The target is a DUF479 domain-containing protein from Betaproteobacteria, possibly just one domain of it. The binding site spans several helices and neighboring loops, where charged side chains mix with hydrophobic ones.

Target sequence: MNYLAHLFLSPHHEDWQLGSLLGDFIKGPINEQLKTVHGWNVVNGIKLHRKIDAFSGQSNIFKRSAARINPTYKRFSGILIDMYFDHIIAKHWSQLHETGLSEFSDYVYEVVLKDRPENPQNFRRVAQLIISEDWFRAYTSIDGITRQIERLGSRLKRGNALLGGAKDLSNQLSYFETDFFDFIREAEGFTKDYITKLELAPYSR

The starting design, a 77-residue minibinder: MVDIRYRYNYTLAIFEDDGGVYQLWEDDNKVWVVDEDDEELPTYQNDDIDPVIVEFPNGDVYLIILDDDDVRVILIR

Backbone model:
């Protein structure tokens, strides 16, 4: 799962949503210093992000989807499924969310534009790109997600291992759509339960 | 069985052991391995880096080798 799908599963709260995005930028164990620097709700968003990634790693539906990808991609198949699901959720957004994708995107752009000195510099740079290039709207088309796969692969040190990675999405779109809707149904149930656990956690920490 | 989950400017790998799923994080040559509950596994790494040794609760010991864009997870005990 990548940026848009994590935001979809997040509670509608700016700190949880910021944490959901920061999950790709904040590394290492969650400790007391992280909670002091970012605050409780942002850290819960980071926890949720990591829990969703772990859930996807155990999911038989996610594994089924990854198995459709050309085996030449090897360990990179999970990255491709993450990108495919962001395309599919953007394409079907109006069926999944009461707020339209453009309105939701504008809301998220305001959340990440807030100046927070604790945010990593690489996050601020990516947030600027997300906004200036309108990534969430671009995800609605296969051409848009293809460019994002190419961008990600161009950062690999040993050559672009993701080159041509949108081909399986184009050729098997209906299979990946079925996989996504099966997966997201289970992920929504799981994340709702986990969010409740986090909100009920006492201050005994 | 290693599945690389890339994000911008860092390496994240997801791998399975005995039905459990683990996340590997790297920052400035330091490595963390966490379970599904964000609990850190013991790791041992020499100052000169590569390889990293990880001990699992069941006694399994893995050697982790970072090679630019790739991660190898090798059971050694």
């Amino acid at each position: 799962m990548n940026y848009l799908a994590h935001l979809f599963l997040s509670p509608h709260h700016e700190d949880w949503q910021l944490g959901s995005l920061l999950g790709d930028f904040i590394k290492g164990p969650i400790n007391e210093q992280l909670k002091t620097v970012h605050g409780w709700n942002v850290v819960n968003g980071i926890k949720l992000h990591r829990k969703i990634d772990a859930f996807s790693g155990q999911s038989n539906i996610f594994k089924r989807s990854a198995a459709r990808i050309n085996p030449t991609y090897k360990r990179f198949s999970g990255i491709l499924i993450d990108m495919y699901f962001d395309h599919i959720i953007a394409k079907h957004w109006s069926q999944l969310h009461e707020t339209g994708l453009s309105e939701f995107s504008d809301y998220v752009y305001e959340v990440v534009l807030k100046d927070r000195p604790e945010n990593p510099q690489n996050f601020r740079r990516v947030a600027q790109l997300i906004i200036s290039e309108d990534w969430f709207r671009a995800y609605t088309s296969i051409d848009g997600i293809t460019r994002q796969i190419e961008r990600l692969g161009s950062r690999l040190k040993r050559g672009n291992a993701l080159l041509g990675g949108a081909k399986d999405l184009s050729n098997q779109l209906s299979y990946f759509e079925t996989d996504f809707f099966d997966f997201i149904r289970e992920a929504e149930g799981f994340t709702k339960d986990y969010i409740t656990k986090l909100e009920l956690a006492p201050y005994s920490r | 069985m290693v599945d690389i989950r890339y994000r911008y400017n860092y390496t994240l790998a997801i791998f399975e052991d005995d039905g459990g799923v683990y996340q590997l994080w790297e920052d400035d040559n330091k490595v963390w391995v966490v379970d599904e509950d964000d609990e850190e596994l013991p790791t041992y790494q020499n100052d000169d880096i590569d390889p990293v040794i990880v001990e699992f609760p069941n006694g399994d010991v893995y050697l982790i080798i970072l090679d630019d864009d790739d991660v190898r997870v090798i059971l050694i005990r």

All structures and binding outcomes here are computational estimates, and none has been measured. Each variant makes one edit to the binder and is compared with the running best, initially the starting design.

What happens with valine in place of Ile14, a second-strand residue resting against the target's Asp53?

Prediction: The edit is computed to be strongly unfavorable, and the model cannot place the binder reliably. Valine is one carbon shorter, so it may leave a gap at the interface or within the binder.

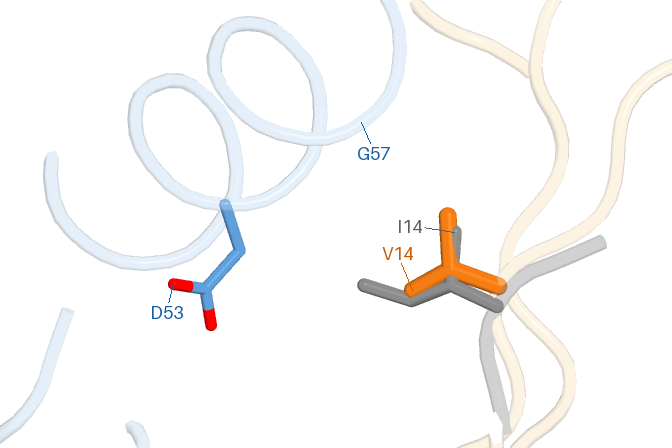
Valine in place of Ile14, overlaid on the earlier pose near target Asp53 and Gly57, with the old side chain gray, the new one orange and target residues blue. The close-ups each come from a single predicted structure, whose polar contacts are dashed; the discussion ignores those that don't recur across predictions.

How does arginine fare in place of Gln23, which hydrogen-bonds from the third strand to the backbone of the target's Arg50?

Prediction: This variant is far less likely to bind, by the model, and its position is uncertain. A longer, positive side chain probably sits poorly beside the target's Arg50 and Lys51.

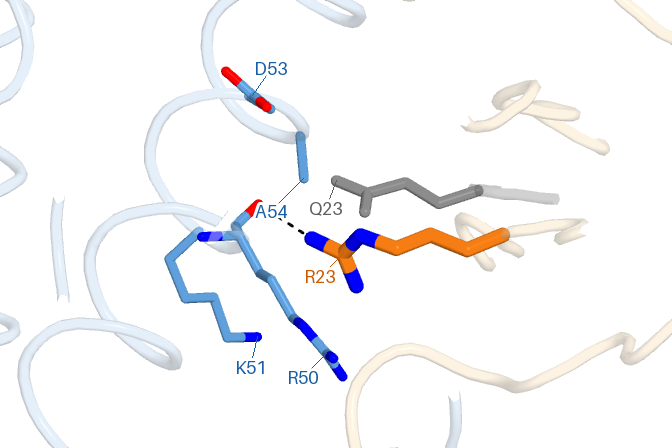
Arginine in place of Gln23, with target Arg50, Lys51, Asp53 and Ala54.

Arg5, in the first strand, hydrogen-bonds to the target's Ser56 and forms a salt bridge with its Asp82. What does proline do in its place?

Prediction: The edit is predicted to be severely damaging, and no dependable binding mode emerges. Proline removes the charge and lacks a backbone NH, so it may also distort the strand.

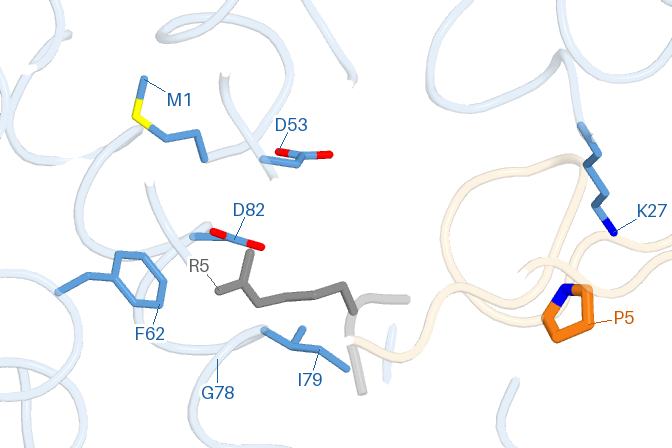
Proline in place of Arg5, overlaid on the earlier pose near target Asp53, Phe62 and Asp82.

What about glutamate in place of Asp3, a first-strand residue that only grazes the target's Phe62 and Gly78?

Prediction: Glutamate is expected to reduce affinity, and the binder's placement becomes unreliable. The charge is unchanged, and such faint contacts do not explain the result.

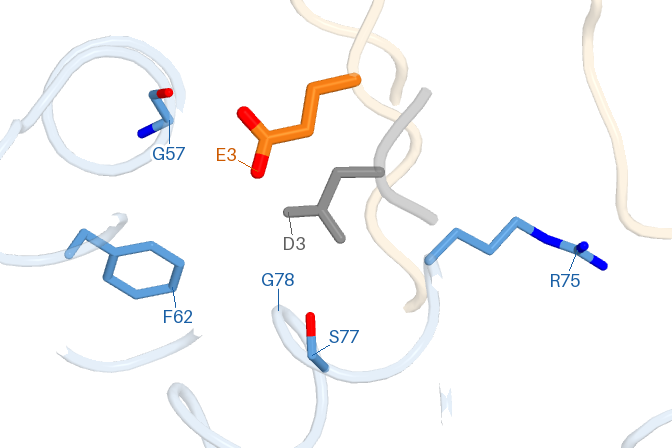
Glutamate in place of Asp3, with target Phe62, Arg75 and Gly78.

Tyr6, also in the first strand, lies against the target's Phe76 and Leu156. What follows from methionine in its place?

Prediction: Methionine is computed to be highly unfavorable, leaving no trustworthy model of the complex. Although hydrophobic, its flexible chain probably cannot replace a broad, rigid ring on this patch.

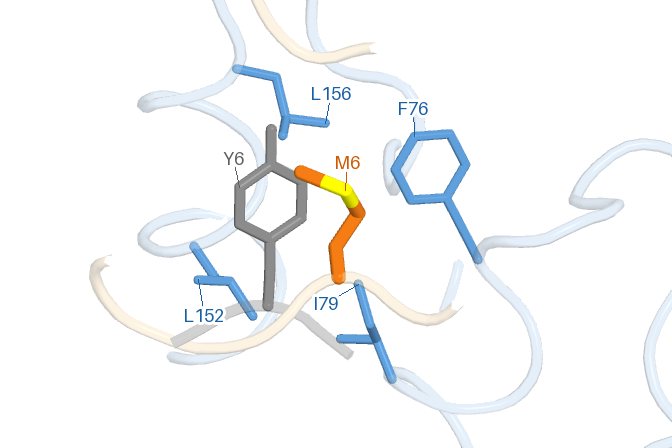
Methionine in place of Tyr6, overlaid on the earlier pose near target Phe76, Ile79 and Leu156.

What is the effect of leucine in place of Ala13, a second-strand residue with no lasting target contact?

Prediction: The edit is predicted to be advantageous, and this variant becomes the running best. Leu13 reaches the target's Asp53 and the binder shifts. Its Tyr6 gains a backbone hydrogen bond with target Arg75, while its Arg7 loses a salt bridge to target Asp24. The larger side chain may fill empty space, though the shift could matter as much.

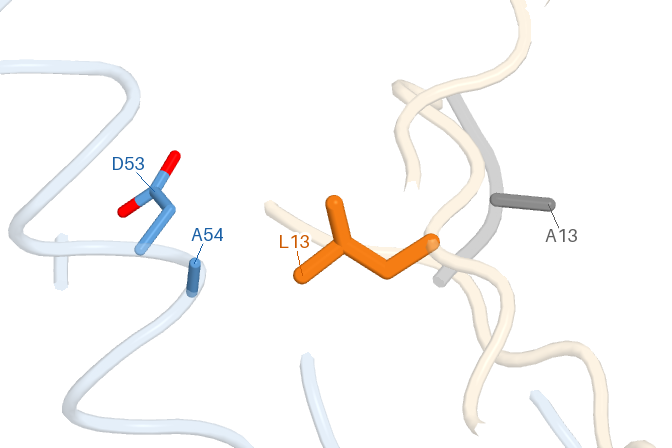
Leucine in place of Ala13, with target Asp53 and Ala54.

Trp32, in the fourth strand, covers the target's Gly28 and Pro29. How does isoleucine do in its place?

Prediction: Affinity is expected to fall sharply. Ile32 only brushes those residues, and the binder's Trp25 also loses contact with Gly28. Glycine and proline offer a shallow surface that probably suits a flat ring better than a small, branched side chain.

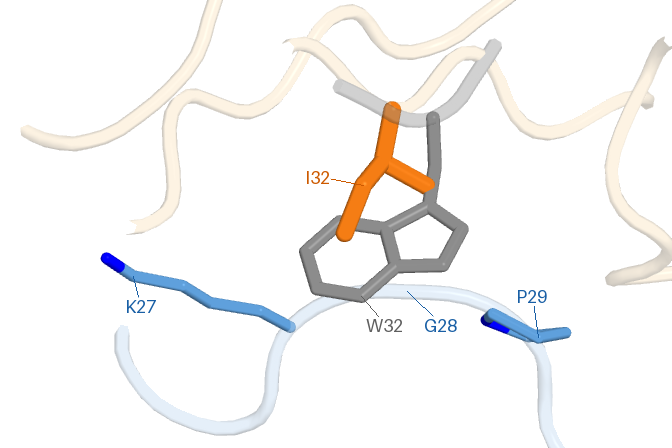
Isoleucine in place of Trp32, with target Lys27, Gly28 and Pro29.

What comes of methionine in place of Ile4, which lightly touches the target's Arg75 from the first strand?

Prediction: By the model, this variant is less likely to bind. Met4 makes no steady target contact, and the binder's Arg7 loses its salt bridge to target Asp53. Isoleucine's branched shape favors strands and may help hold this segment in position.

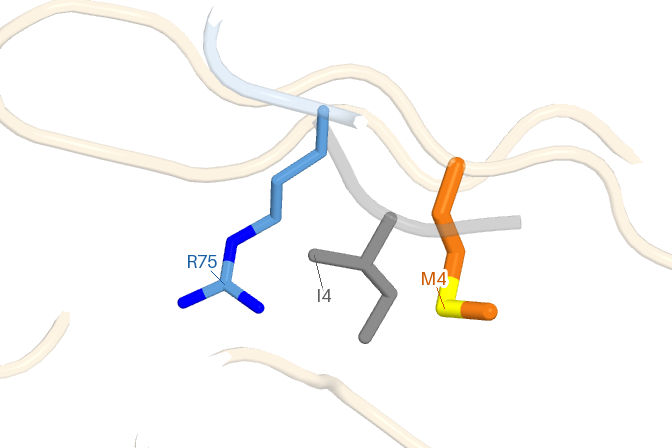
Methionine in place of Ile4, with target Arg75.

Asn9, in a loop, contacts the target's Asp24 and hydrogen-bonds to that residue's backbone and to target Arg155. What happens with leucine in its place?

Prediction: The edit is computed to be unfavorable. Leu9 nestles against the target's Asp24, Phe25 and Lys27, but its side chain cannot form hydrogen bonds. The added packing apparently does not repay their loss.

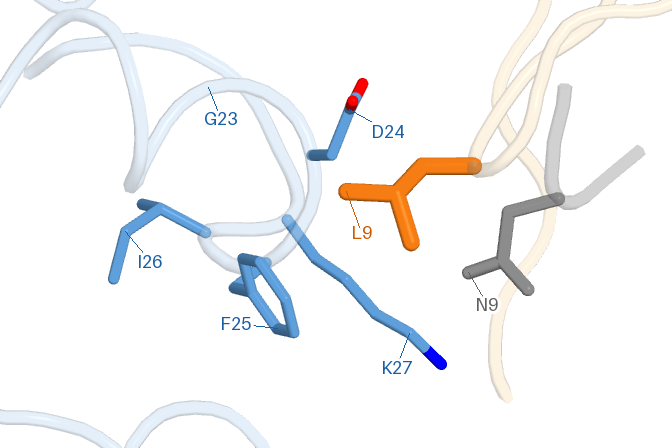
Leucine in place of Asn9, with the old binder overlaid on the new pose near target Asp24, Phe25 and Lys27.

How does isoleucine fare in place of Val34, a fourth-strand residue touching the target's Pro29?

Prediction: Isoleucine is expected to enhance affinity, and it joins Leu13 in the running best. Ile34 contacts the target's Gly28 as well as Pro29. One extra carbon seems to improve the fit while keeping valine's branching.

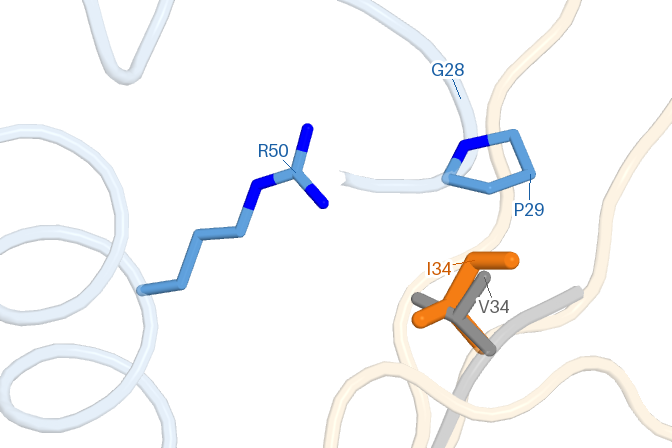
Isoleucine in place of Val34, with target Gly28, Pro29 and Arg50.

Thr11, in the second strand, makes only glancing contact with the target's Asp24. What does arginine do in its place?

Prediction: The edit is computed to be favorable, so Arg11 is carried forward with Leu13 and Ile34. Arg11 has no steady target contact, but the binder settles differently. Its Arg7 regains the salt bridge to target Asp24 and hydrogen-bonds to the backbone of target Met1, while its Tyr6 leaves target Phe76. The benefit appears indirect, and its cause is unclear.

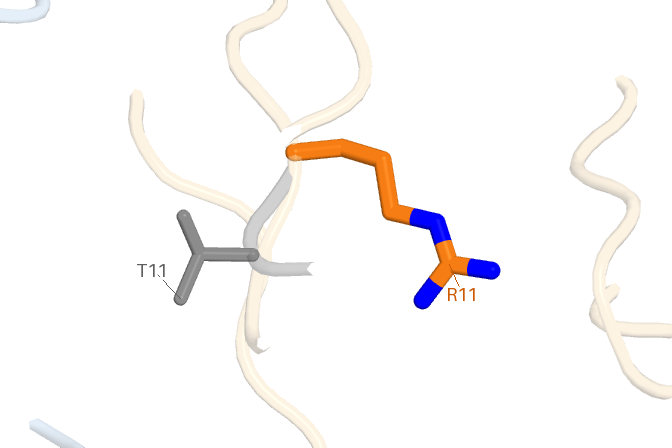
Arginine in place of Thr11, with the old binder overlaid on the new pose and no target residue near enough to draw.

What about glutamine in place of Asp27, a third-strand residue that lies against the target's Lys27 and forms a salt bridge with it?

Prediction: Glutamine is predicted to be very damaging. It still touches the lysine, but the salt bridge is gone, and the binder's Trp25 loses contact with target Gly28 and Arg50. The charge pair probably steadies this part of the interface.

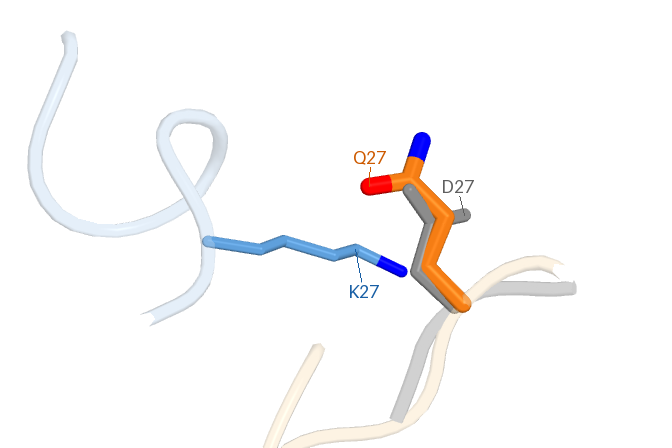
Glutamine in place of Asp27, with target Lys27.

Ile34 sits against the target's Gly28 and Pro29. What follows from phenylalanine in its place?

Prediction: The model finds this variant much less likely to bind and cannot settle on a pose. Valine and isoleucine both fit here, which suggests that the ring exceeds the available room.

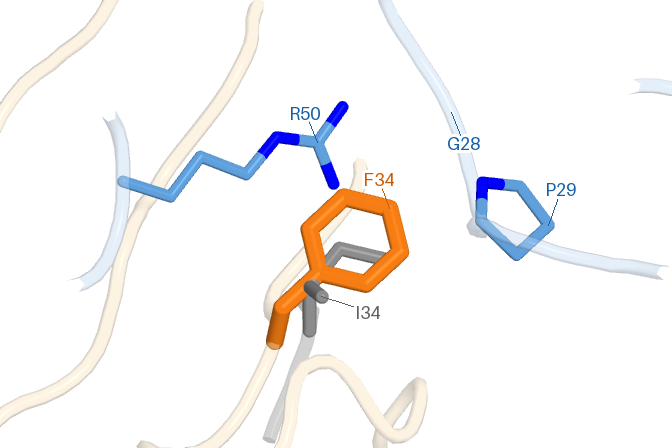
Phenylalanine in place of Ile34, with target Gly28, Pro29 and Arg50.

What is the effect of asparagine in place of Asp67, which forms a salt bridge from the sixth strand to the target's Arg158?

Prediction: The edit is predicted to be tolerated, with essentially no change, and the running best keeps Asp67. Asn67 hydrogen-bonds to the same arginine. That bond, perhaps helped by the binder's neighboring Asp68, may make up for the lost charge.

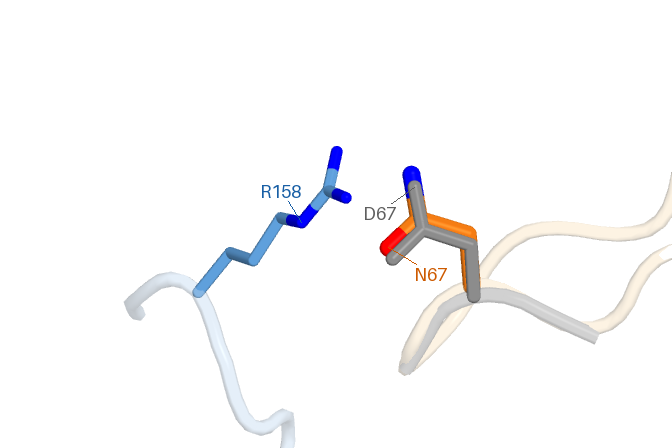
Asparagine in place of Asp67, with target Arg158.

Val21, in the third strand, fits against the target's Ala54 and Gln58. How does leucine do in its place?

Prediction: Leucine is expected to reduce affinity greatly, and the binder has no well-defined placement. Its longer reach may crowd the target's helix.

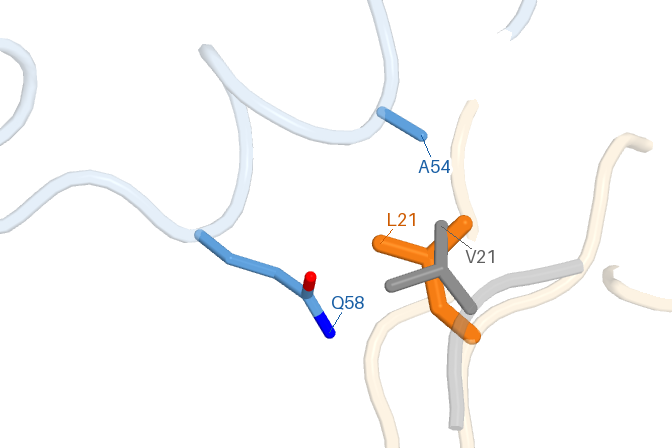
Leucine in place of Val21, with target Ala54 and Gln58.

The overall best design carries Arg11, Leu13 and Ile34. It is predicted to bind far better than the start, and its interface is modelled with confidence.

Final sequence: MVDIRYRYNYRLLIFEDDGGVYQLWEDDNKVWVIDEDDEELPTYQNDDIDPVIVEFPNGDVYLIILDDDDVRVILIR

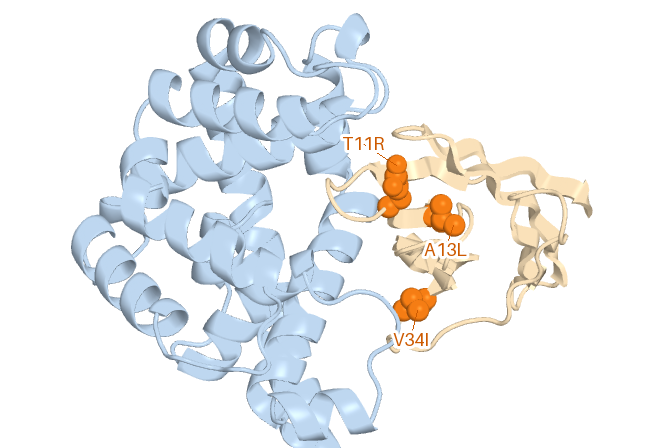
The final complex, with the target pale blue, the binder pale orange and the side chains that differ from the start as orange spheres.

Against this target, the predictions favor closely fitted hydrophobic side chains. The target's Gly28 and Pro29 suit the binder's broad Trp32 and mid-sized Ile34, while its Ala54 and Gln58 suit the compact Val21. The binder also does best with Ile4, Ile14 and an aromatic Tyr6, which ends up against target Arg75 and Ile79. Its Arg11 and Leu13 are favored too, though neither is a main contact in the final model.

Among polar positions, the predictions favor keeping the binder's Asp27 opposite target Lys27, Asn9 at the backbone of target Asp24, and neutral Gln23 beside target Arg50. The binder's Arg7, never edited, forms salt bridges with target Asp24, Asp53 and Asp82. Its acidic stretch from Asp67 to Asp70 meets target Arg75, Lys157 and Arg158, although position 67 also accepts asparagine.

The predictions argue against proline at binder position 5, glutamate at 3, arginine at 23, extra bulk at 21, phenylalanine at 34, removing the rings at 6 and 32, and giving up the hydrogen bonding at 9 or the charge at 27.